# Designing a minibinder against a DUF3224 protein

The target is a DUF3224 domain-containing protein from a Chloroflexota bacterium.

Target sequence: MRNLWRKTLLGAGMAVAALLVGSPGSASTQVAFNGTFQNISARTTDFRQADGNTFISQTVQVVYAGDLSGSVVEHIDLVIHPDGSLNFNGADVCACTLAGTGRSGTLVLPFSGTGDASGAASGRFTIKGVGSLANLHGVGTFQSSNGGSSGPFSGVYHFDP

Starting minibinder: MSEENKRLLVALKDADGKVTRYLLTEAEYEALAAKARAKYGLNYSIVAEPVDLATATEEDVERFETLVRINFGPVDNKMPESLRNKLLQ

Structure prediction before any mutation:
Amino acid sequence: MRNLWRKTLLGAGMAVAALLVGSPGSASTQVAFNGTFQNISARTTDFRQADGNTFISQTVQVVYAGDLSGSVVEHIDLVIHPDGSLNFNGADVCACTLAGTGRSGTLVLPFSGTGDASGAASGRFTIKGVGSLANLHGVGTFQSSNGGSSGPFSGVYHFDP
Amino acid sequence: MSEENKRLLVALKDADGKVTRYLLTEAEYEALAAKARAKYGLNYSIVAEPVDLATATEEDVERFETLVRINFGPVDNKMPESLRNKLLQ
């Protein structure tokens, strides 16, 4: 089953996520989610080069659609290697609506990942709710084939009791 | 004086995947972004890179084209010569 089950080990770097799937002792029911992200605009805030590597920081406006939807501000740091491959990490802050729950609020989604010269990119993230959603936690993964400008994401979240 | 030389190198990827490049003031950038949202909804992307007209060099062109590739993936065009000349004059 190619991830359509929603139980998801898609955050493969998260051994904890594998332990949580189907665990009856967890704080609450895991909620599977799917969506898409699309970068709307990116502004470079830092750019430097050293030893054949390029270091870039950006602020990005992003939109999520799907089970997590809303307007997003992203900060991202990237390192581009001489062969065109890259590593990146950052955080998204989403003014999100959670489909099927009637709830909206702020989610913070730290992420990291890799990409290559062809424009393929992938990575993983965690989710932490803030304020009224402070008891929300989650994990997920994302992919892109167009330089990280858009793609699918999926994962699970839960509310602490 | 430094404010009058501030510009943005901008690349817009429209809903059909076509990439167009601009050299804009901040106000012109805001107008472009608003027009893109009105025309394409959410089916567009923009990259903006601050530059200083007084000190811009070939390295700024190379940096901008790198940022376009990172944000949009491989593209089939590059900065037009006329735009490059405006930046580097």
């Amino acid at each position: 089953m190619r991830n359509l089950w929603r139980k998801t080990l898609l955050g493969a770097g998260m051994a904890v996520a594998a332990l949580l799937v189907g665990s009856p002792g967890s704080a609450s029911t895991q909620v599977a989610f799917n969506g898409t992200f699309q970068n709307i605009s990116a502004r470079t805030t830092d750019f430097r080069q050293a030893d054949g590597n390029t270091f870039i920081s950006q602020t990005v406006q992003v939109v999520y659609a799907g089970d997590l939807s809303g307007s997003v501000v992203e900060h991202i740091d990237l390192v581009i290697h001489p062969d065109g491959s890259l590593n990146f990490n950052g955080a998204d802050v989403c003014a999100c609506t959670l489909a099927g729950t009637g709830r909206s609020g702020t989610l913070v989604l730290p992420f990291s990942g890799t990409g290559d010269a062809s424009g393929a990119a992938s990575g993983r993230f965690t989710i932490k709710g803030v304020g009224s959603l402070a008891n929300l936690h989650g994990v997920g993964t994302f992919q892109s084939s167009n330089g990280g400008s858009s793609g699918p994401f999926s994962g699970v979240y839960h509310f602490d009791p | 004086m430094s404010e009058e030389n501030k510009r943005l190198l901008v690349a817009l990827k429209d809903a059909d995947g076509k990439v167009t490049r601009y050299l804009l003031t901040e106000a012109e950038y805001e107008a472009l972004a608003a027009k893109a949202r009105a025309k394409y909804g959410l089916n567009y992307s923009i990259v903006a890179e601050p530059v200083d007209l007084a000190t811009a060099t070939e390295e700024d062109v190379e940096r901008f084209e790198t940022l376009v590739r990172i944000n949009f993936g491989p593209v089939d065009n590059k900065m037009p010569e006329s735009l490059r000349n405006k930046l580097l004059q």

Every structure and outcome here comes from computational prediction, and none has been confirmed by experiment.

## Tyrosine 44 to leucine

Tyr44 sits on the binder's third strand. The starting design has no reliable placement on the target, so its contacts are unknown. Would leucine here loosen the grip?

Yes, the predicted grip loosens, and the start remains the incumbent, the design to beat. The candidate has no reliable placement either, so contacts cannot explain the loss.

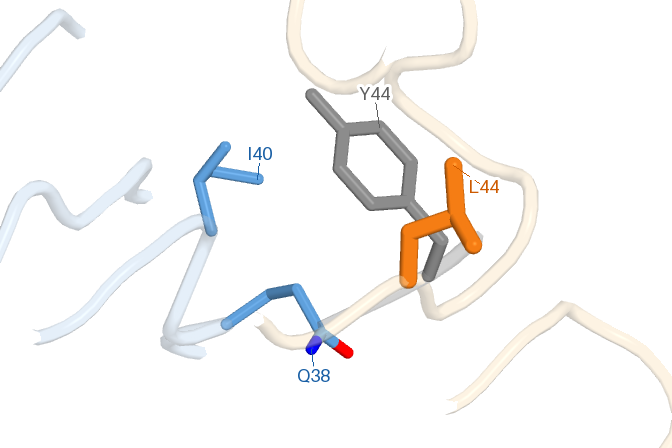
Tyrosine 44 to leucine, with the old side chain in gray, the new one in orange, and target Gln38 and Ile40 in blue. Dashes in these pictures mark polar contacts in a single prediction; the text goes by what most predictions agree on, which may be fewer bonds.

## Leucine 42 to arginine

This swap puts a positive charge in place of a hydrophobic residue in a binder loop. Is it true that this favors binding?

No, it is predicted to disfavor binding and is dropped. The binder's position is still uncertain, which leaves the cause open.

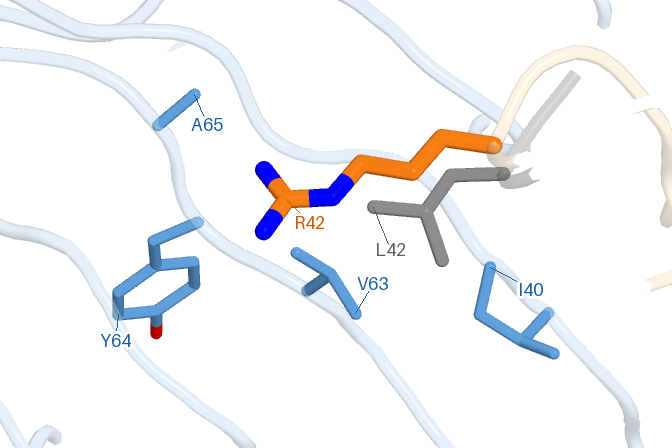
Leucine 42 to arginine, with target Ile40, Val63, Tyr64 and Ala65.

## Glycine 73 to glutamine

Gly73, another binder loop residue, has no known partner. Is a glutamine version worth synthesizing for tighter binding?

No, it is expected to bind worse. No trustworthy complex emerges, so we can only guess that the loop needs glycine's backbone freedom.

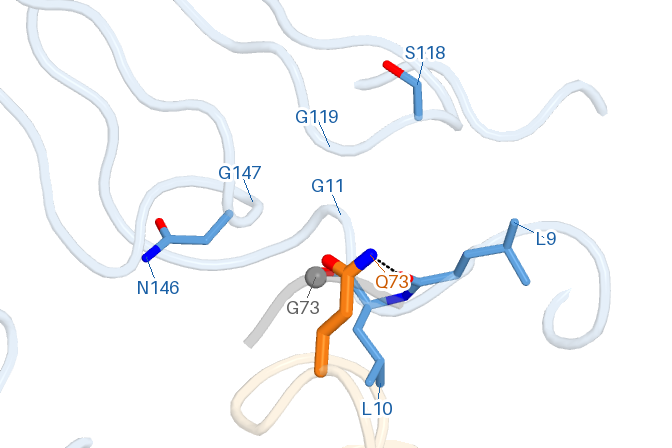
Glycine 73 to glutamine, with target residues including Ser118, Gly119, Asn146 and Gly147.

## Valine 47 to arginine and arginine 63 to tyrosine

This candidate adds a charge to the binder's third strand and removes one from its second helix. How does it fare against the incumbent?

It fares worse in the prediction, and neither swap is kept. The binder still finds no convincing site, and the two effects cannot be separated.

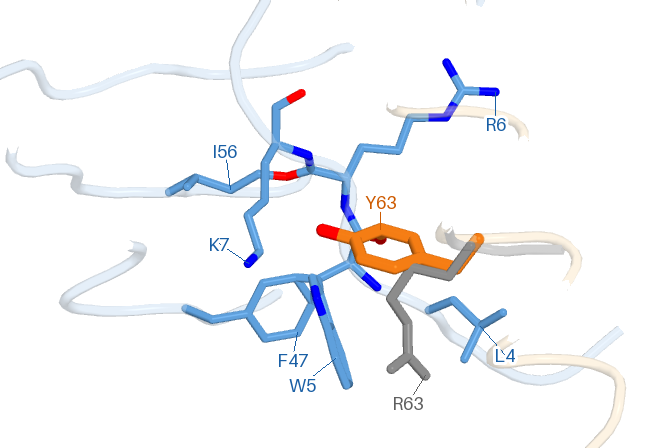
Arginine 63 to tyrosine, with the old binder laid onto the new pose and target residues including Phe47 and Ile56.

## Alanine 48 to isoleucine

Ala48 is a small residue on the binder's third strand, with no established contacts. Does the bulkier isoleucine compromise binding?

It doesn't; predicted binding becomes far stronger, and this candidate is the new incumbent. Binder Ile48 forms backbone-to-backbone hydrogen bonds with target Ala42 and Thr44 and rests against target Arg43.

This is the pattern of two strands pairing edge to edge. Isoleucine branches close to the backbone and favors strand geometry, so it plausibly steadies the pairing while covering the nonpolar stem of the target's arginine.

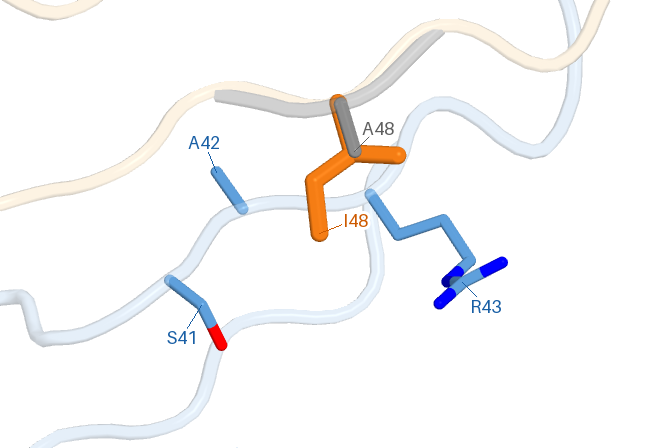
Alanine 48 to isoleucine, with target Ser41, Ala42 and Arg43.

## Arginine 63 to lysine

In the incumbent, Arg63 on the second helix lies against target Phe47. Would lysine cost the binder any grip?

No, the modelled grip stays about the same, and arginine is retained. Lysine meets the same ring, and binder Asn71 gains a hydrogen bond to target Gln58. Both side chains offer a long carbon stem with a positive tip, which may make them interchangeable here.

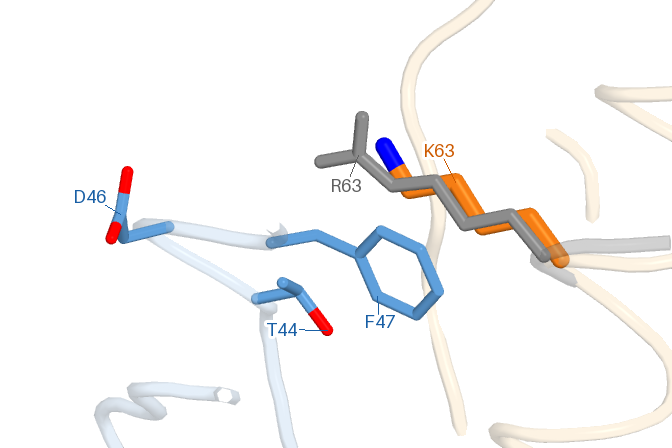
Arginine 63 to lysine, with target Thr44, Asp46 and Phe47.

## Phenylalanine 72 to tryptophan

Phe72, on the binder's second helix, only grazes target loop residues Asn146 and Gly147. True or false: would a larger ring favor binding?

False; predicted binding is far worse, so phenylalanine stays. Trp72 makes no lasting contact with the target, although binder Leu42 picks up a backbone hydrogen bond to target Gln38. Losing so faint a contact hardly explains so large a drop. Perhaps the bigger ring disturbs how the helix sits.

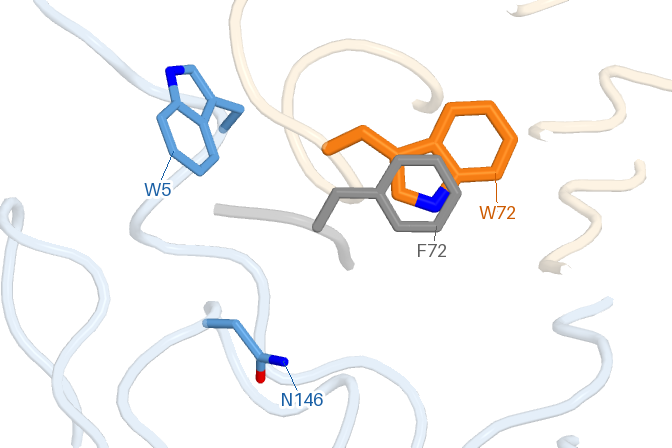
Phenylalanine 72 to tryptophan, with target Trp5 and Asn146.

## Leucine 42 to asparagine and isoleucine 70 to valine

The binder's loop residue Leu42 touches target Ile40 and Val63, while its Ile70, on the second helix, meets target Ile80. Is a candidate with asparagine and valine in their places worth making?

Yes, likely so: computed binding improves, and both swaps enter the incumbent. Each new residue keeps its predecessor's partners, and binder Lys13 gains a hydrogen bond to target Ser149. Asparagine may suit the loop's shape, or the smaller valine may fit more comfortably, but neither can be credited alone.

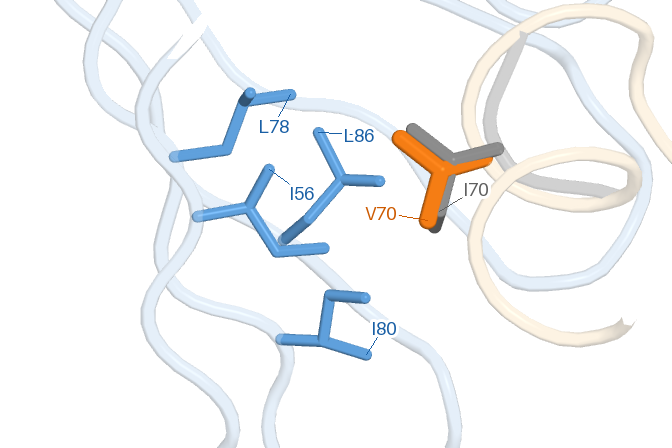
Isoleucine 70 to valine, with target Ile56, Leu78, Ile80 and Leu86.

## Serine 45 to phenylalanine and glutamate 49 to leucine

On the binder's third strand, Ser45 hydrogen-bonds to the backbone of target Asn39, and Glu49 has no consistent partner. How does the design fare when both become hydrophobic?

It is predicted to fare better, and both swaps carry forward. Phe45 spreads across target Asn39, Ile40, Ser41, Ala42 and Ser149. Leu49 leans on target Thr44, to which binder Ile48 adds a backbone hydrogen bond.

The binder gives up hydrogen bonds from Lys13 to target Ser149 and from Tyr44 to target Gln38, along with Pro74's contact with target Ser118. Burying more surface along the paired strands probably outweighs those losses.

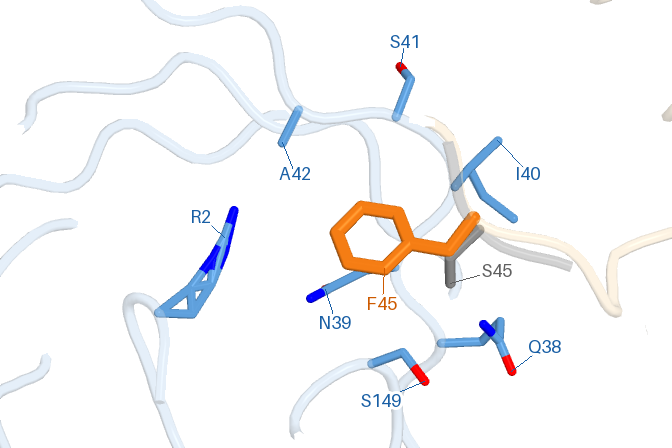
Serine 45 to phenylalanine, with target residues including Gln38 through Ala42 and Ser149.

## Leucine 49 to phenylalanine and phenylalanine 72 to tryptophan

Binder Leu49 contacts target Thr44, and binder Phe72 still brushes target Asn146 and Gly147. Would enlarging both weaken the grip?

Yes, the predicted grip weakens, and the incumbent stands. Phe49 reaches target Phe47 as well as Thr44, while Trp72 again lacks a stable partner. Binder Asn42 gains a backbone hydrogen bond to target Gln38 and binder Pro50 meets target Thr44, but binder Asn71 loses its bond to target Gln58.

Tryptophan is the likelier culprit, since it hurts on its own. The separate effect of Phe49 is unknown.

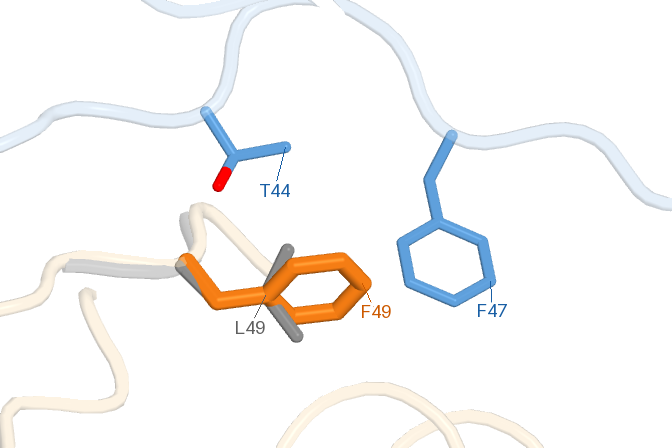
Leucine 49 to phenylalanine, with target Thr44 and Phe47.

## Phenylalanine 45 to methionine

Binder Phe45 covers target Asn39 through Ala42, plus Ser149. Is it true that a flexible methionine would favor binding?

No, computed binding is essentially unaffected, and phenylalanine remains. Met45 touches only target Asn39, which suggests that the ring's broad footprint is dispensable and another sizeable hydrophobic side chain will do.

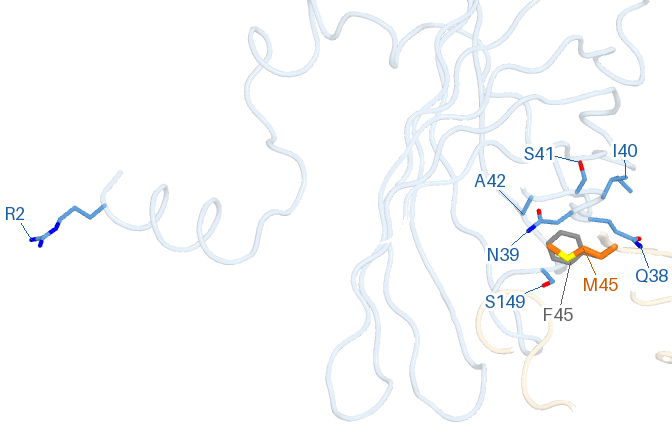
Phenylalanine 45 to methionine, with target residues including Gln38 through Ala42 and Ser149.

## Asparagine 42 to serine and leucine 67 to isoleucine

Binder Asn42 sits against target Ile40 and Val63. On the binder's second helix, Leu67 nestles among target Thr44, Phe47 and Ile56. Is the serine and isoleucine version worth synthesizing?

Probably not; predicted binding looks unchanged, and neither swap is adopted. Ser42 trades its packing for a backbone hydrogen bond to target Gln38, while Ile67 keeps target Thr44 and Phe47 but loses Ile56. Both changes may be minor, or they may cancel.

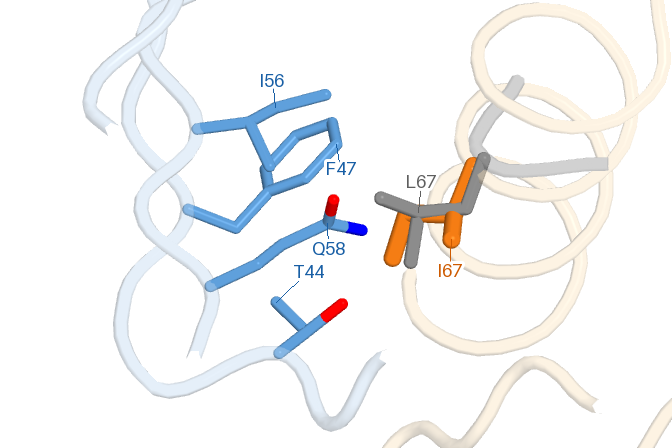
Leucine 67 to isoleucine, with target Thr44, Phe47, Ile56 and Gln58.

## Tyrosine 44 to histidine

In the incumbent, Tyr44 lays its ring against target Ile40. How does histidine compare?

It fares about equally in the prediction, so tyrosine stays. His44 only skims target Gln38, Asn39 and Ile40, and binder Asn42 gains a backbone hydrogen bond to target Gln38. That bond might offset the smaller ring's lighter packing.

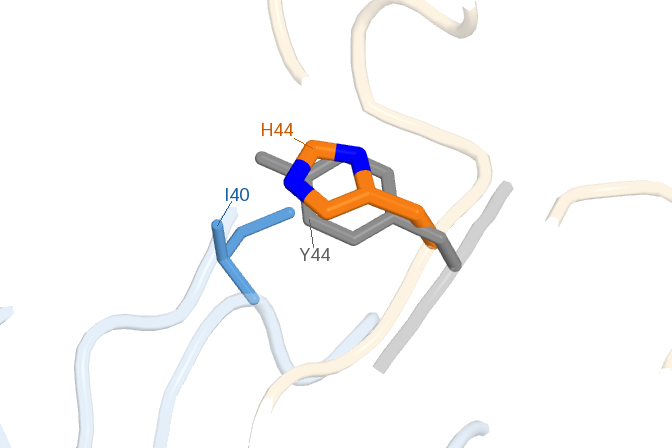
Tyrosine 44 to histidine, with target Ile40.

## Asparagine 71 to histidine

Asn71, on the binder's second helix, hydrogen-bonds to target Gln58. Does histidine compromise binding?

No, modelled binding is intact at about the same level, and the incumbent is unchanged. His71 preserves the bond, and binder Leu8 comes into contact with target Arg43. Like asparagine, histidine can donate or accept a hydrogen bond, which likely explains the even trade.

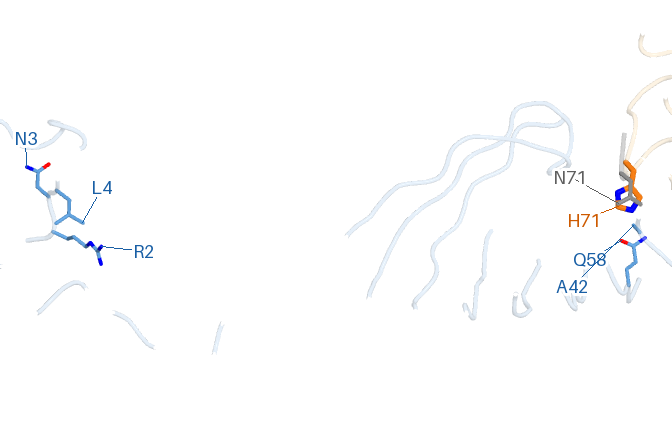
Asparagine 71 to histidine, with target residues including Ala42 and Gln58.

## Glutamate 26 to tyrosine and isoleucine 46 to histidine

Glu26, on the binder's first helix, forms a salt bridge with target Arg43. Ile46, on its third strand, pairs backbones with target Ile40 and Ala42 and touches Ser41. True or false: would tyrosine and histidine here favor binding?

False; the pair is predicted to disfavor binding and is set aside. Tyr26 hardly reaches target Arg43, whereas His46 keeps isoleucine's contacts. Binder Asn71 adds a backbone hydrogen bond to target Ser149, and binder Pro74 meets target Ser118.

The lost salt bridge is a natural suspect, but histidine's weaker preference for strands could also contribute.

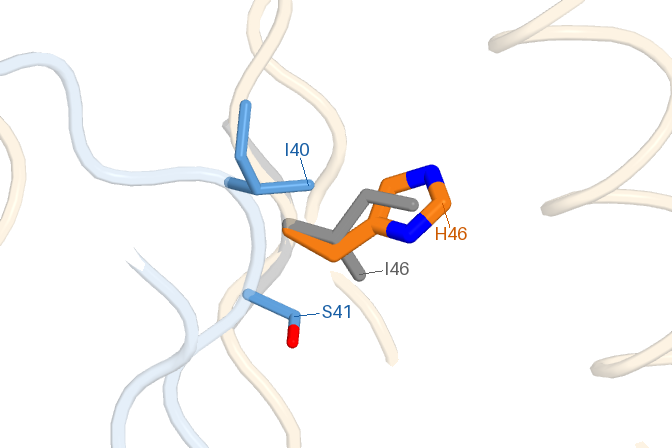
Isoleucine 46 to histidine, with target Ile40 and Ser41.

## Tyrosine 44 to tryptophan

This swap enlarges the ring that binder Tyr44 presents to target Ile40. Would the binder lose grip?

Yes, its grip is expected to loosen, and tyrosine is kept. Trp44 still rests on target Ile40, so the contacts offer no explanation. With histidine tolerated and leucine worse in the starting design, the position may prefer a modestly sized aromatic ring.

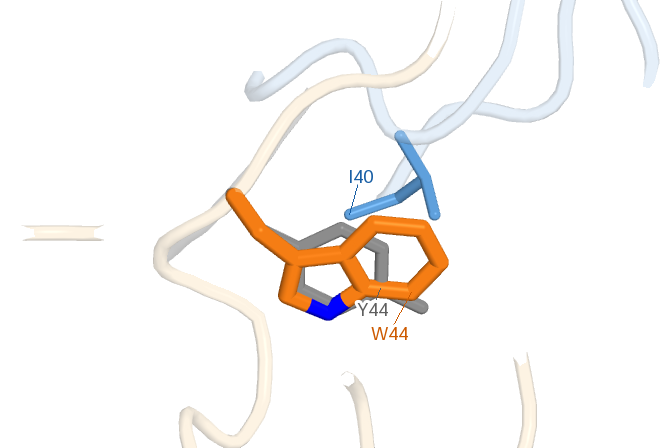
Tyrosine 44 to tryptophan, with target Ile40.

## The final design and what the target wants

The best design overall carries alanine 48 to isoleucine, leucine 42 to asparagine, isoleucine 70 to valine, serine 45 to phenylalanine and glutamate 49 to leucine. It is predicted to bind far better than the start, with a confidently modelled interface.

Final sequence: MSEENKRLLVALKDADGKVTRYLLTEAEYEALAAKARAKYGNNYFIVILPVDLATATEEDVERFETLVRVNFGPVDNKMPESLRNKLLQ

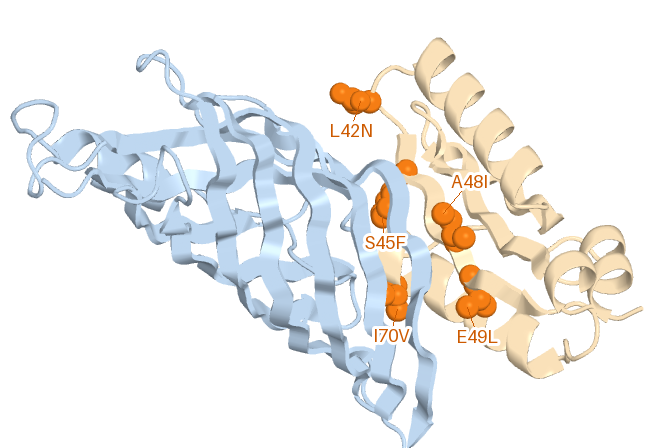
The whole final complex, with the target in pale blue, the binder in pale orange, and side chains that differ from the start as orange spheres.

The predictions favor a binder strand that pairs with the target's strand from Ile40 to Thr44. Binder Ile46 and Ile48 supply the backbone hydrogen bonds, and the strand-friendly isoleucine at 48 gives the clearest single gain. Around them, the favored binder has a moderate aromatic ring at 44, phenylalanine or methionine at 45, leucine at 49 and a small polar residue at loop position 42.

The binder's helices complete the modelled site. Arginine or lysine at 63, together with Thr66 and Leu67, covers target Phe47, and a compact valine at 70 meets target Ile80. Asparagine or histidine at 71 hydrogen-bonds to target Gln58, while an acidic residue at 26 complements target Arg43.

The predictions argue against tryptophan at binder position 44 and especially at 72, and against replacing Glu26 and Ile46 together with tyrosine and histidine. Leucine at 44, arginine at 42, glutamine at 73 and the pairing of arginine at 47 with tyrosine at 63 also look unfavorable, though that evidence comes only from designs with no settled position on the target.